Editing a minibinder against an Enterococcus DUF4279 protein

The starting design is a 74-residue minibinder that rests three helices against its target, a DUF4279 domain-containing protein from Enterococcus. Every structure here is predicted, and every binding outcome is inferred from those models, with nothing measured.

Target sequence: MDETKLPIIEISLVLSSRTMETTKITDLLQIDPTTERSIDDWPDVIKNNTNLFTELKPRNEWNWTTKFQKCISVNEALLELINQFNKSITKINEISEEFSIGKSVTVLVHAKSFNMPEIGLEINTIEFLNRIKAPIYFDIYTY

Starting binder: SERYEQVLSGVRRFFRVARYGDDQEVLASVGILLIALQEGNADLDKVERALRKIRRKVFRGEPVSAEETKRAVQ

Structure prediction before any mutation:
Amino acid sequence: MDETKLPIIEISLVLSSRTMETTKITDLLQIDPTTERSIDDWPDVIKNNTNLFTELKPRNEWNWTTKFQKCISVNEALLELINQFNKSITKINEISEEFSIGKSVTVLVHAKSFNMPEIGLEINTIEFLNRIKAPIYFDIYTY
Amino acid sequence: SERYEQVLSGVRRFFRVARYGDDQEVLASVGILLIALQEGNADLDKVERALRKIRRKVFRGEPVSAEETKRAVQ
């Protein structure tokens, strides 16, 4: 029953490196990504451009994206990520420190304006983000 | 200018989202918009319309074309 125009909320944990291959990240964590992209696989139009801002240049990117995307609460959607990674925080931080792996959490929201989801972070969600030492970014689009 | 920064901010935000997905045409399309802005000759209205179109297509599950995007901002 998918006709209700529920918001789409997509949460990703992103681990990135200029040098480490994503298969190595998988080996170290023993957790498969949902998607991954090698620097070599970036579109040529981007790879061949020398003028990109440094923070936007291609990196090897290991992404784990939530399966549950239709919901009414950003915090509820984040619980799937927390449940997946809560026991791995120490390992992720050790790898990140040792190999200079970038970490971030991204939240994509697509919603009708009259059906905007609840956008709030509960204390335990904030504590998780603090423990994993990852910034959170939001991209919210209404149509 | 303020308008430039607002348009750039929107493109940069969606570029971050696009790089984590698995659709090469979406990533290439948003990258084209970013490059156009960085080169300094972009028509800001065209870039903003192109970004909105890409977002809409992604939401609807419709295909995105980097070639179409390139033509839209030339």

Helix 1 of the binder reaches from target Phe53 and Glu55 to the strands bearing Glu61, Thr106 and Asp139. Helix 2 lies along the target's largely hydrophobic stretch from Trp42 to Leu56, and helix 3 meets target His110, Tyr141 and Tyr143. Each design makes two edits to the template, meaning the best binder so far.

1. Binder Leu27 sits against target Arg37, Trp42, Pro43 and Ile46, and binder Gly31 grazes Ile46. What verdict describes the predicted binding consequence of p.Leu27Ile with p.Gly31Asn? Decline. It is a large one, and the template stays. No reliable pose emerges, but branching nearer the backbone and adding a side chain where glycine had none may crowd this face of helix 2.

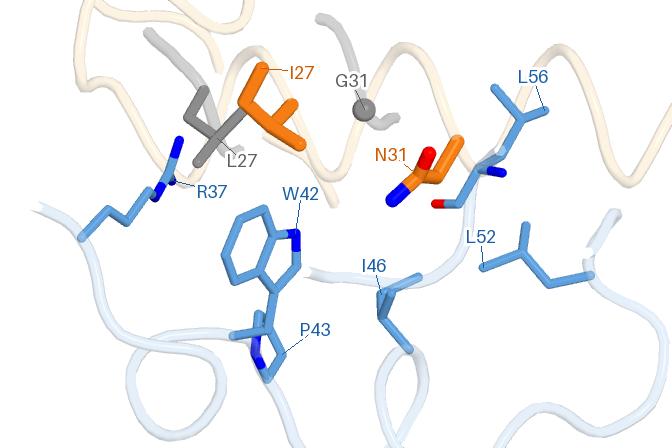
The p.Leu27Ile and p.Gly31Asn edits, with old side chains gray, new ones orange, and target residues including Trp42 and Ile46 blue. In every panel, a dashed line is a polar contact in that particular model; the description keeps to bonds found in a majority of the models.

2. Binder Ile35 rests on target Val45 and Asn49, and binder Arg55 on target Tyr141. True or false: p.Ile35Arg with p.Arg55Tyr binds less tightly than the template? False; it is predicted to bind more tightly, and both edits carry forward. Arg35 only brushes the target, Tyr55 keeps the Tyr141 contact, and binder Gln38 gains a hydrogen bond to target Asn49. Pairing two aromatic rings may help, though neither edit is tested alone.

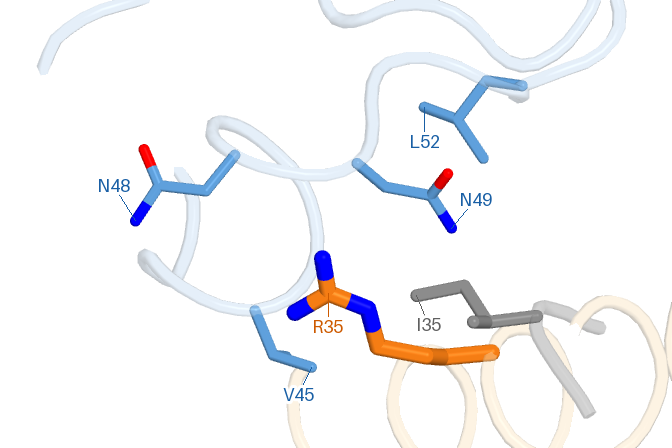
The p.Ile35Arg edit beside target Val45, Asn48, Asn49 and Leu52.

3. Binder Arg12 touches target Phe53 and forms a salt bridge with Glu55, while binder Gln38 hydrogen-bonds to target Asn49 and the Asn51 backbone. Would p.Arg12His with p.Gln38His bind any differently from the template? Yes, far more weakly in the prediction, so both are dropped. The binder cannot be placed with confidence. Histidine, ring-shaped and mostly neutral, probably cannot reproduce the polar contacts of these flexible side chains.

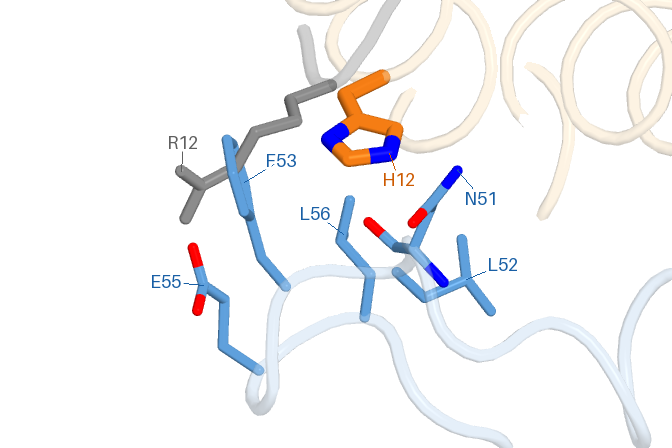
The p.Arg12His edit near target Phe53, Glu55 and Leu56.

4. Binder Arg19 lies on target Trp42, pairs with Glu61 and hydrogen-bonds to the backbone of Glu55 and Lys57; binder Arg35 skims target Val45, Asn48 and Asn49. Does p.Arg19Gln with p.Arg35Trp lose affinity? Yes, much predicted affinity is lost, and the template stands. Gln19 trades the salt bridge for a hydrogen bond and loses both of those bonds to the backbone, while Trp35 hardly reaches Asn49. The missing charge and length at position 19 are a plausible cause.

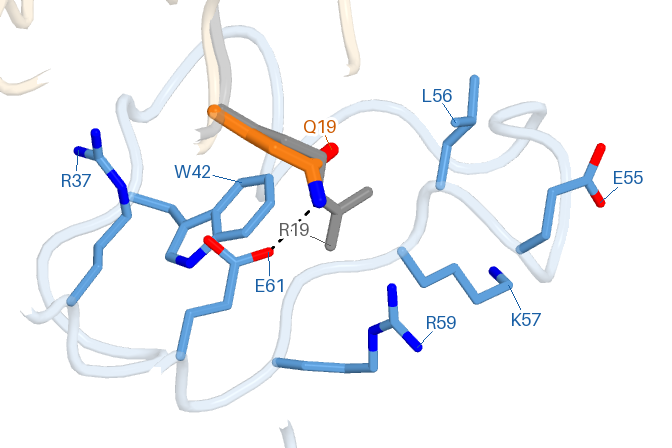
The p.Arg19Gln edit among target Trp42, Glu55, Lys57 and Glu61.

5. Binder Tyr55 leans on target Tyr141, and binder Phe59 on target Met1, His110 and Tyr143. Should p.Tyr55Lys with p.Phe59Ser be considered a gain-of-binding design? No, it is computed to lose binding heavily and is set aside. Lys55 finds no lasting partner, Ser59 just grazes Tyr143, and helix 1 loses packing on target Leu108 and Tyr141. Removing both rings likely loosens this end of the interface.

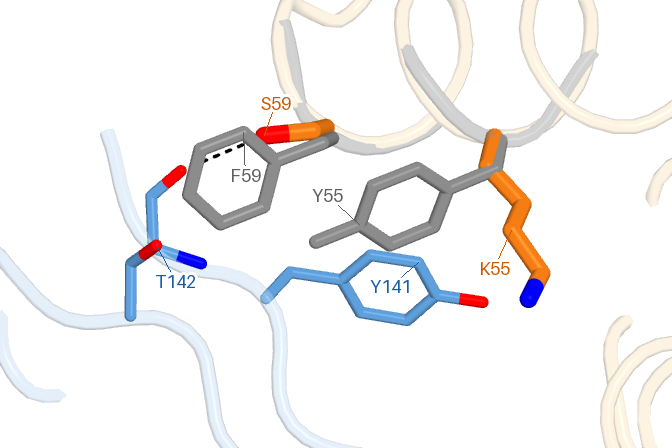
The p.Tyr55Lys and p.Phe59Ser edits near target Tyr141 and Thr142, with the old binder laid onto the new pose.

6. Binder Tyr20 covers target Val14, Glu61 and Thr106, and binder Gln24 hydrogen-bonds to target Arg37 and the Asp41 backbone. Would p.Tyr20Arg with p.Gln24Asn bind more weakly than the template, or more strongly? More strongly, by prediction, and it becomes the template. Arg20 still packs against Val14 and Thr106, and adds hydrogen bonds to target Thr35 and Thr106 and a salt bridge with Asp139. Asn24 keeps glutamine's bonds and touches target Pro43. The new charge pair may explain the gain, but either edit could contribute.

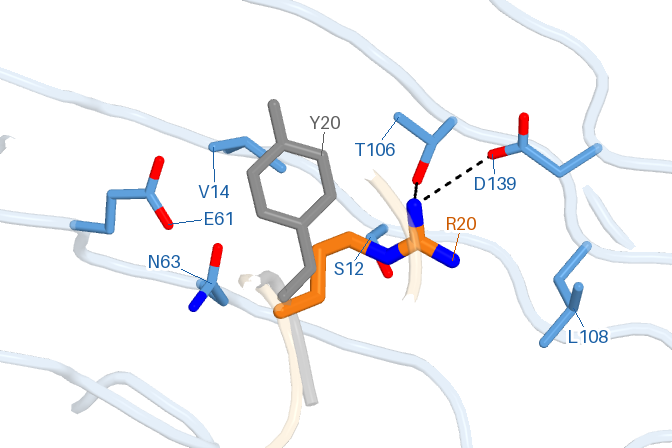
The p.Tyr20Arg edit among target Val14, Thr106 and Asp139.

7. Binder Phe15 nestles against target Trp42, Ile46 and Leu56, and binder Phe59 now against target Leu108, His110 and Tyr141. What is the expected effect of p.Phe15Arg with p.Phe59His on binding? Decline. The drop is steep, and neither edit is kept. There is no trustworthy pose to inspect, but putting arginine's charge into a hydrophobic patch is likely costly.

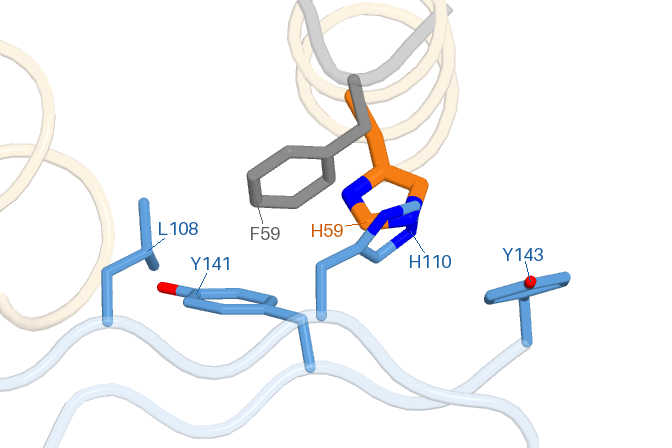
The p.Phe59His edit near target Leu108, His110 and Tyr141, with the variant laid onto the earlier design's pose.

8. Binder Arg12 contacts target Phe53 and Glu55, and binder Leu34 sits on target Leu56. True or false: p.Arg12Ala with p.Leu34His binds less tightly than the template? True, modelled binding is weaker, and the template holds. Ala12 loses both contacts and only brushes Leu56, which His34 still packs against. The lost salt bridge may matter, as may the more polar side chain beside a leucine.

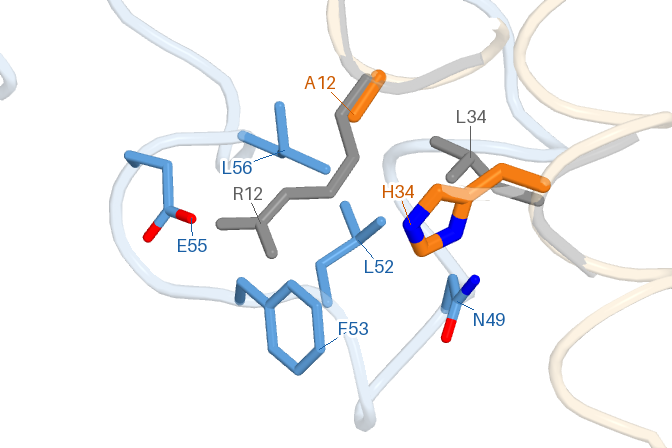
The p.Arg12Ala and p.Leu34His edits around target Phe53, Glu55 and Leu56.

9. Binder Leu8 touches target Phe53, and binder Leu27 fits against target Arg37, Trp42, Pro43 and Ile46. Would p.Leu8Ala with p.Leu27Arg change how tightly the binder holds? Yes, it is predicted to hold far more weakly, and is discarded. Ala8 makes no steady contact, while Arg27 leaves Ile46 and brings its positive charge close to Arg37. Binder Asn24 also loses its bond to Arg37. Repulsion and lost packing probably add up.

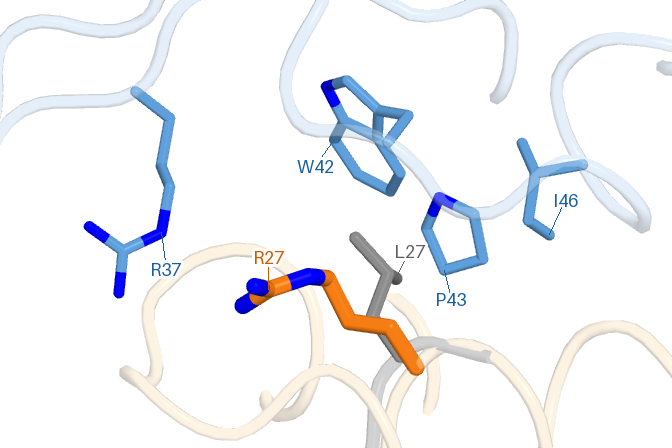
The p.Leu27Arg edit beside target Arg37, Trp42, Pro43 and Ile46.

10. Binder Arg19 engages target Arg37, Trp42, Glu55 and Glu61, while binder Phe59 lies on target Leu108, His110 and Tyr141. Does p.Arg19His with p.Phe59Gln lose affinity? Yes, computed affinity falls sharply, so the template remains. His19 hydrogen-bonds to Glu61 without a salt bridge. Gln59 keeps Tyr141 and bonds to the target's Thr142 backbone, but leaves Leu108 and His110. These hydrogen bonds seem poor substitutes for a charge pair and a packed ring.

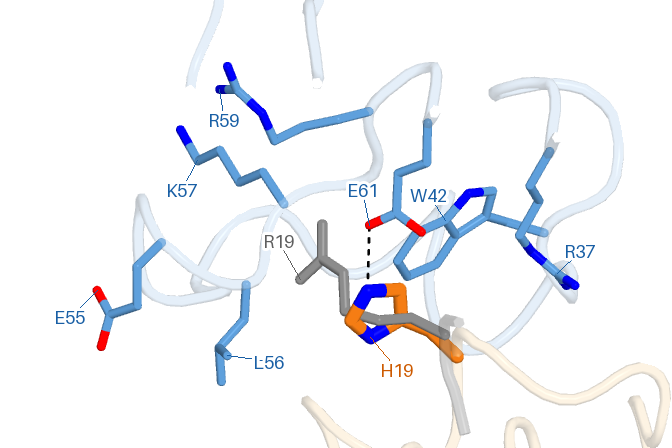
The p.Arg19His edit among target Arg37, Trp42 and Glu61.

11. Binder Ala18 lightly touches target Arg37, and binder Phe59 spans target Leu108, His110 and Tyr141. Does p.Ala18Arg with p.Phe59Val count as a gain of binding? No, it shows a large predicted loss and is not adopted. Arg18 has no stable target contact, Val59 meets target Tyr141 and Tyr143, and binder Arg16 loses its salt bridge with target Asp139. Valine is hydrophobic but may be too small to replace the ring.

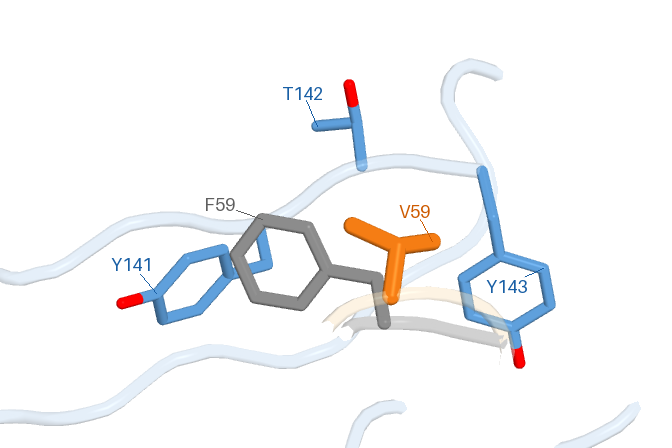
The p.Phe59Val edit near target Tyr141, Thr142 and Tyr143, with the old binder laid onto the new pose.

12. Binder Ala18 and Leu27 both border target Arg37, with Leu27 also against target Trp42, Pro43 and Ile46. Would binding be weaker or stronger with p.Ala18Tyr and p.Leu27Arg? Much weaker, the prediction says, and the template is unchanged. No dependable pose results. The like-charge contact seen in design 9 may recur, and the bulk of Tyr18 could add strain.

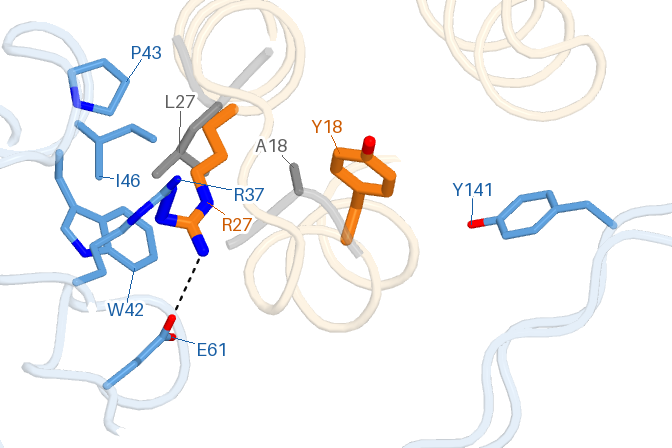
The p.Ala18Tyr and p.Leu27Arg edits with target Arg37, Trp42, Pro43 and Ile46.

13. Binder Leu34 meets target Leu56, and binder Phe59 meets target Leu108, His110 and Tyr141. Which word sums up the modelled effect of p.Leu34Phe with p.Phe59Ala on binding? Decline. Neither edit carries forward. Phe34 keeps Leu56 and adds target Leu52, but Ala59 makes only glancing contacts. The extra packing on helix 2 apparently cannot make up for what helix 3 loses.

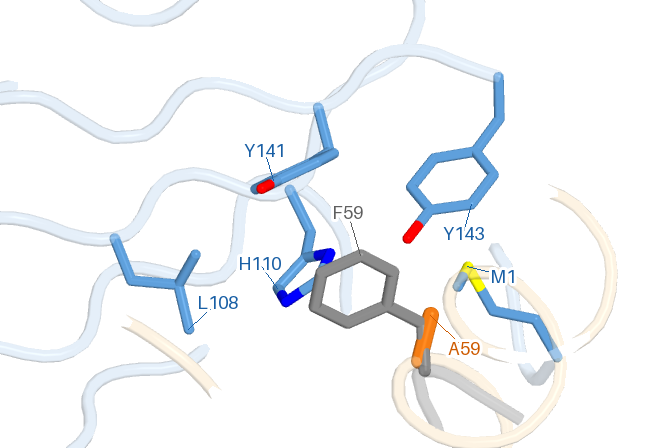
The p.Phe59Ala edit among target Leu108, His110, Tyr141 and Tyr143.

14. Binder Leu8 rests on target Phe53, and binder Arg35 just reaches target Asn49. True or false: p.Leu8Phe with p.Arg35Tyr binds less tightly than the template? False; predicted binding is roughly equal, and the template is retained. Phe8 still contacts Phe53, and Tyr35 only skims Asn49. Each new residue seems to do much the same job as the old one.

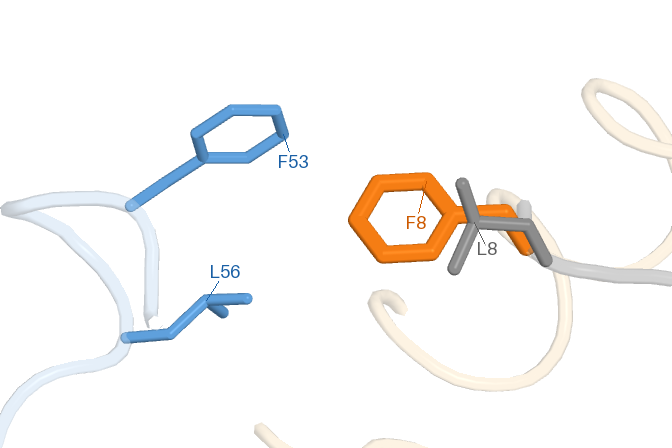
The p.Leu8Phe edit beside target Phe53 and Leu56.

15. Binder Gln38 hydrogen-bonds to target Asn49 and the Asn51 backbone, and binder Phe59 covers target Leu108, His110 and Tyr141. Would p.Gln38Tyr with p.Phe59His bind any differently? Yes, it is expected to bind far more weakly, and is left behind. Tyr38 lies against Asn51 with neither hydrogen bond, and His59 packs only against target Tyr143. Weakening two separate parts of the interface probably compounds the cost.

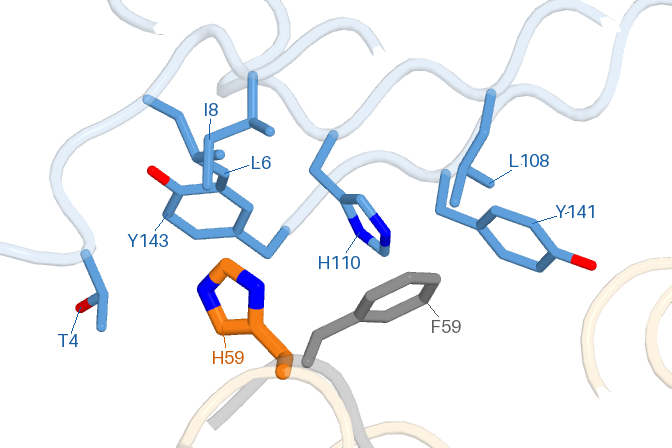
The p.Phe59His edit with target Leu108, His110, Tyr141 and Tyr143.

16. Binder Phe14 and Val17 both touch target Tyr141, and Val17 also meets target Asp139. Does p.Phe14Leu with p.Val17Ile lose affinity? Yes, predicted affinity is lost, and the template stays. Leu14 scarcely reaches Tyr141, while Ile17 keeps it and exchanges Asp139 for target Leu108. Binder Leu8, Arg12 and Phe15 each lose a contact too, suggesting that even conservative edits can shift how helix 1 sits.

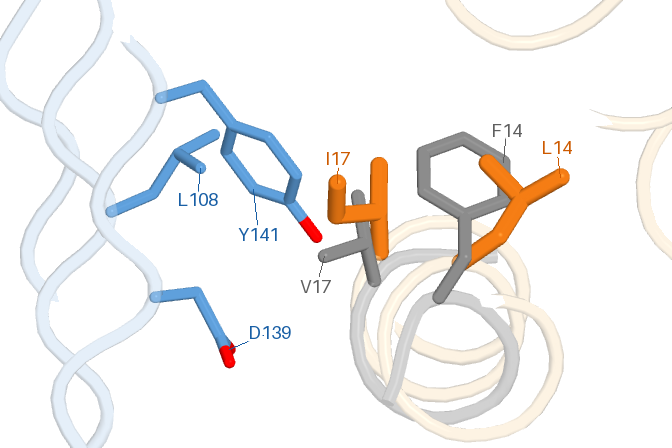
The p.Phe14Leu and p.Val17Ile edits near target Leu108, Asp139 and Tyr141.

17. Binder Asp22, in the loop after helix 1, grazes target Thr35 and Arg37, and binder Arg35 grazes target Asn49. Should p.Asp22Pro with p.Arg35Ile be considered a gain-of-binding design? Yes, it gains predicted binding and becomes the template. Ile35, the starting residue restored, packs against target Val45, Asn49 and Leu56, while Pro22 only brushes Arg37. Renewed hydrophobic packing, a stiffer loop, or both could be responsible.

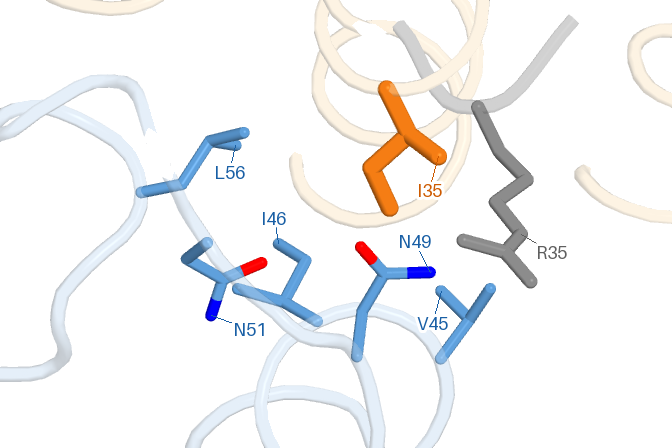
The p.Arg35Ile edit among target Val45, Asn49 and Leu56.

Design 17 is the best overall, with a confidently modelled interface and far better predicted binding than the start. It carries p.Tyr20Arg, p.Asp22Pro, p.Gln24Asn and p.Arg55Tyr.

Final binder: SERYEQVLSGVRRFFRVARRGPDNEVLASVGILLIALQEGNADLDKVERALRKIYRKVFRGEPVSAEETKRAVQ

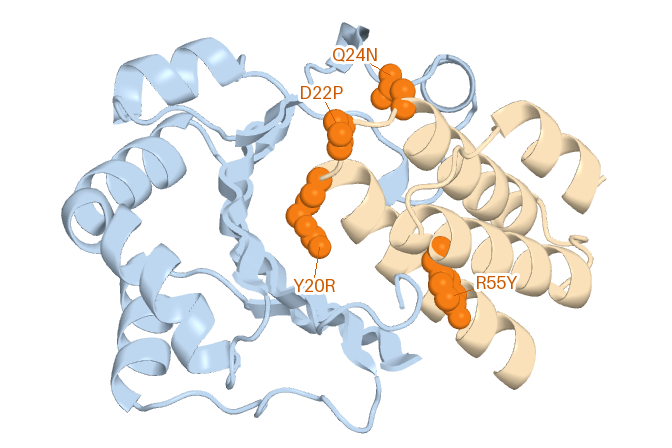
The whole final complex, with the target pale blue, the binder pale orange and side chains that differ from the start as orange spheres.

What does this target want from a binder? Because the edits come in pairs, preferences at single positions are inferences. The predictions favor hydrophobic binder residues, namely Phe15, Leu27, Leu34 and Ile35, along the target's stretch from Trp42 to Leu56, with leucine or phenylalanine at binder position 8. Position 35 appears fairly tolerant. Around target Tyr141 they favor binder Phe14, Val17 and Phe59, the last also reaching Leu108 and His110. Binder Tyr55 is retained but is not among the final contacts, so its role is uncertain.

The favored polar contacts set binder arginines against target acids: Arg12 with Glu55, Arg19 with Glu61, and Arg16 and Arg20 with Asp139. Binder amides at positions 24 and 38 hydrogen-bond to target Arg37 and Asn49, respectively. The predictions argue against arginine at binder positions 15 and 27, bulky residues at 18, crowding around 27 and 31, and rings at 38. They also disfavor replacing binder Arg12, Arg19 or Phe59, since every design that does so has weaker predicted binding.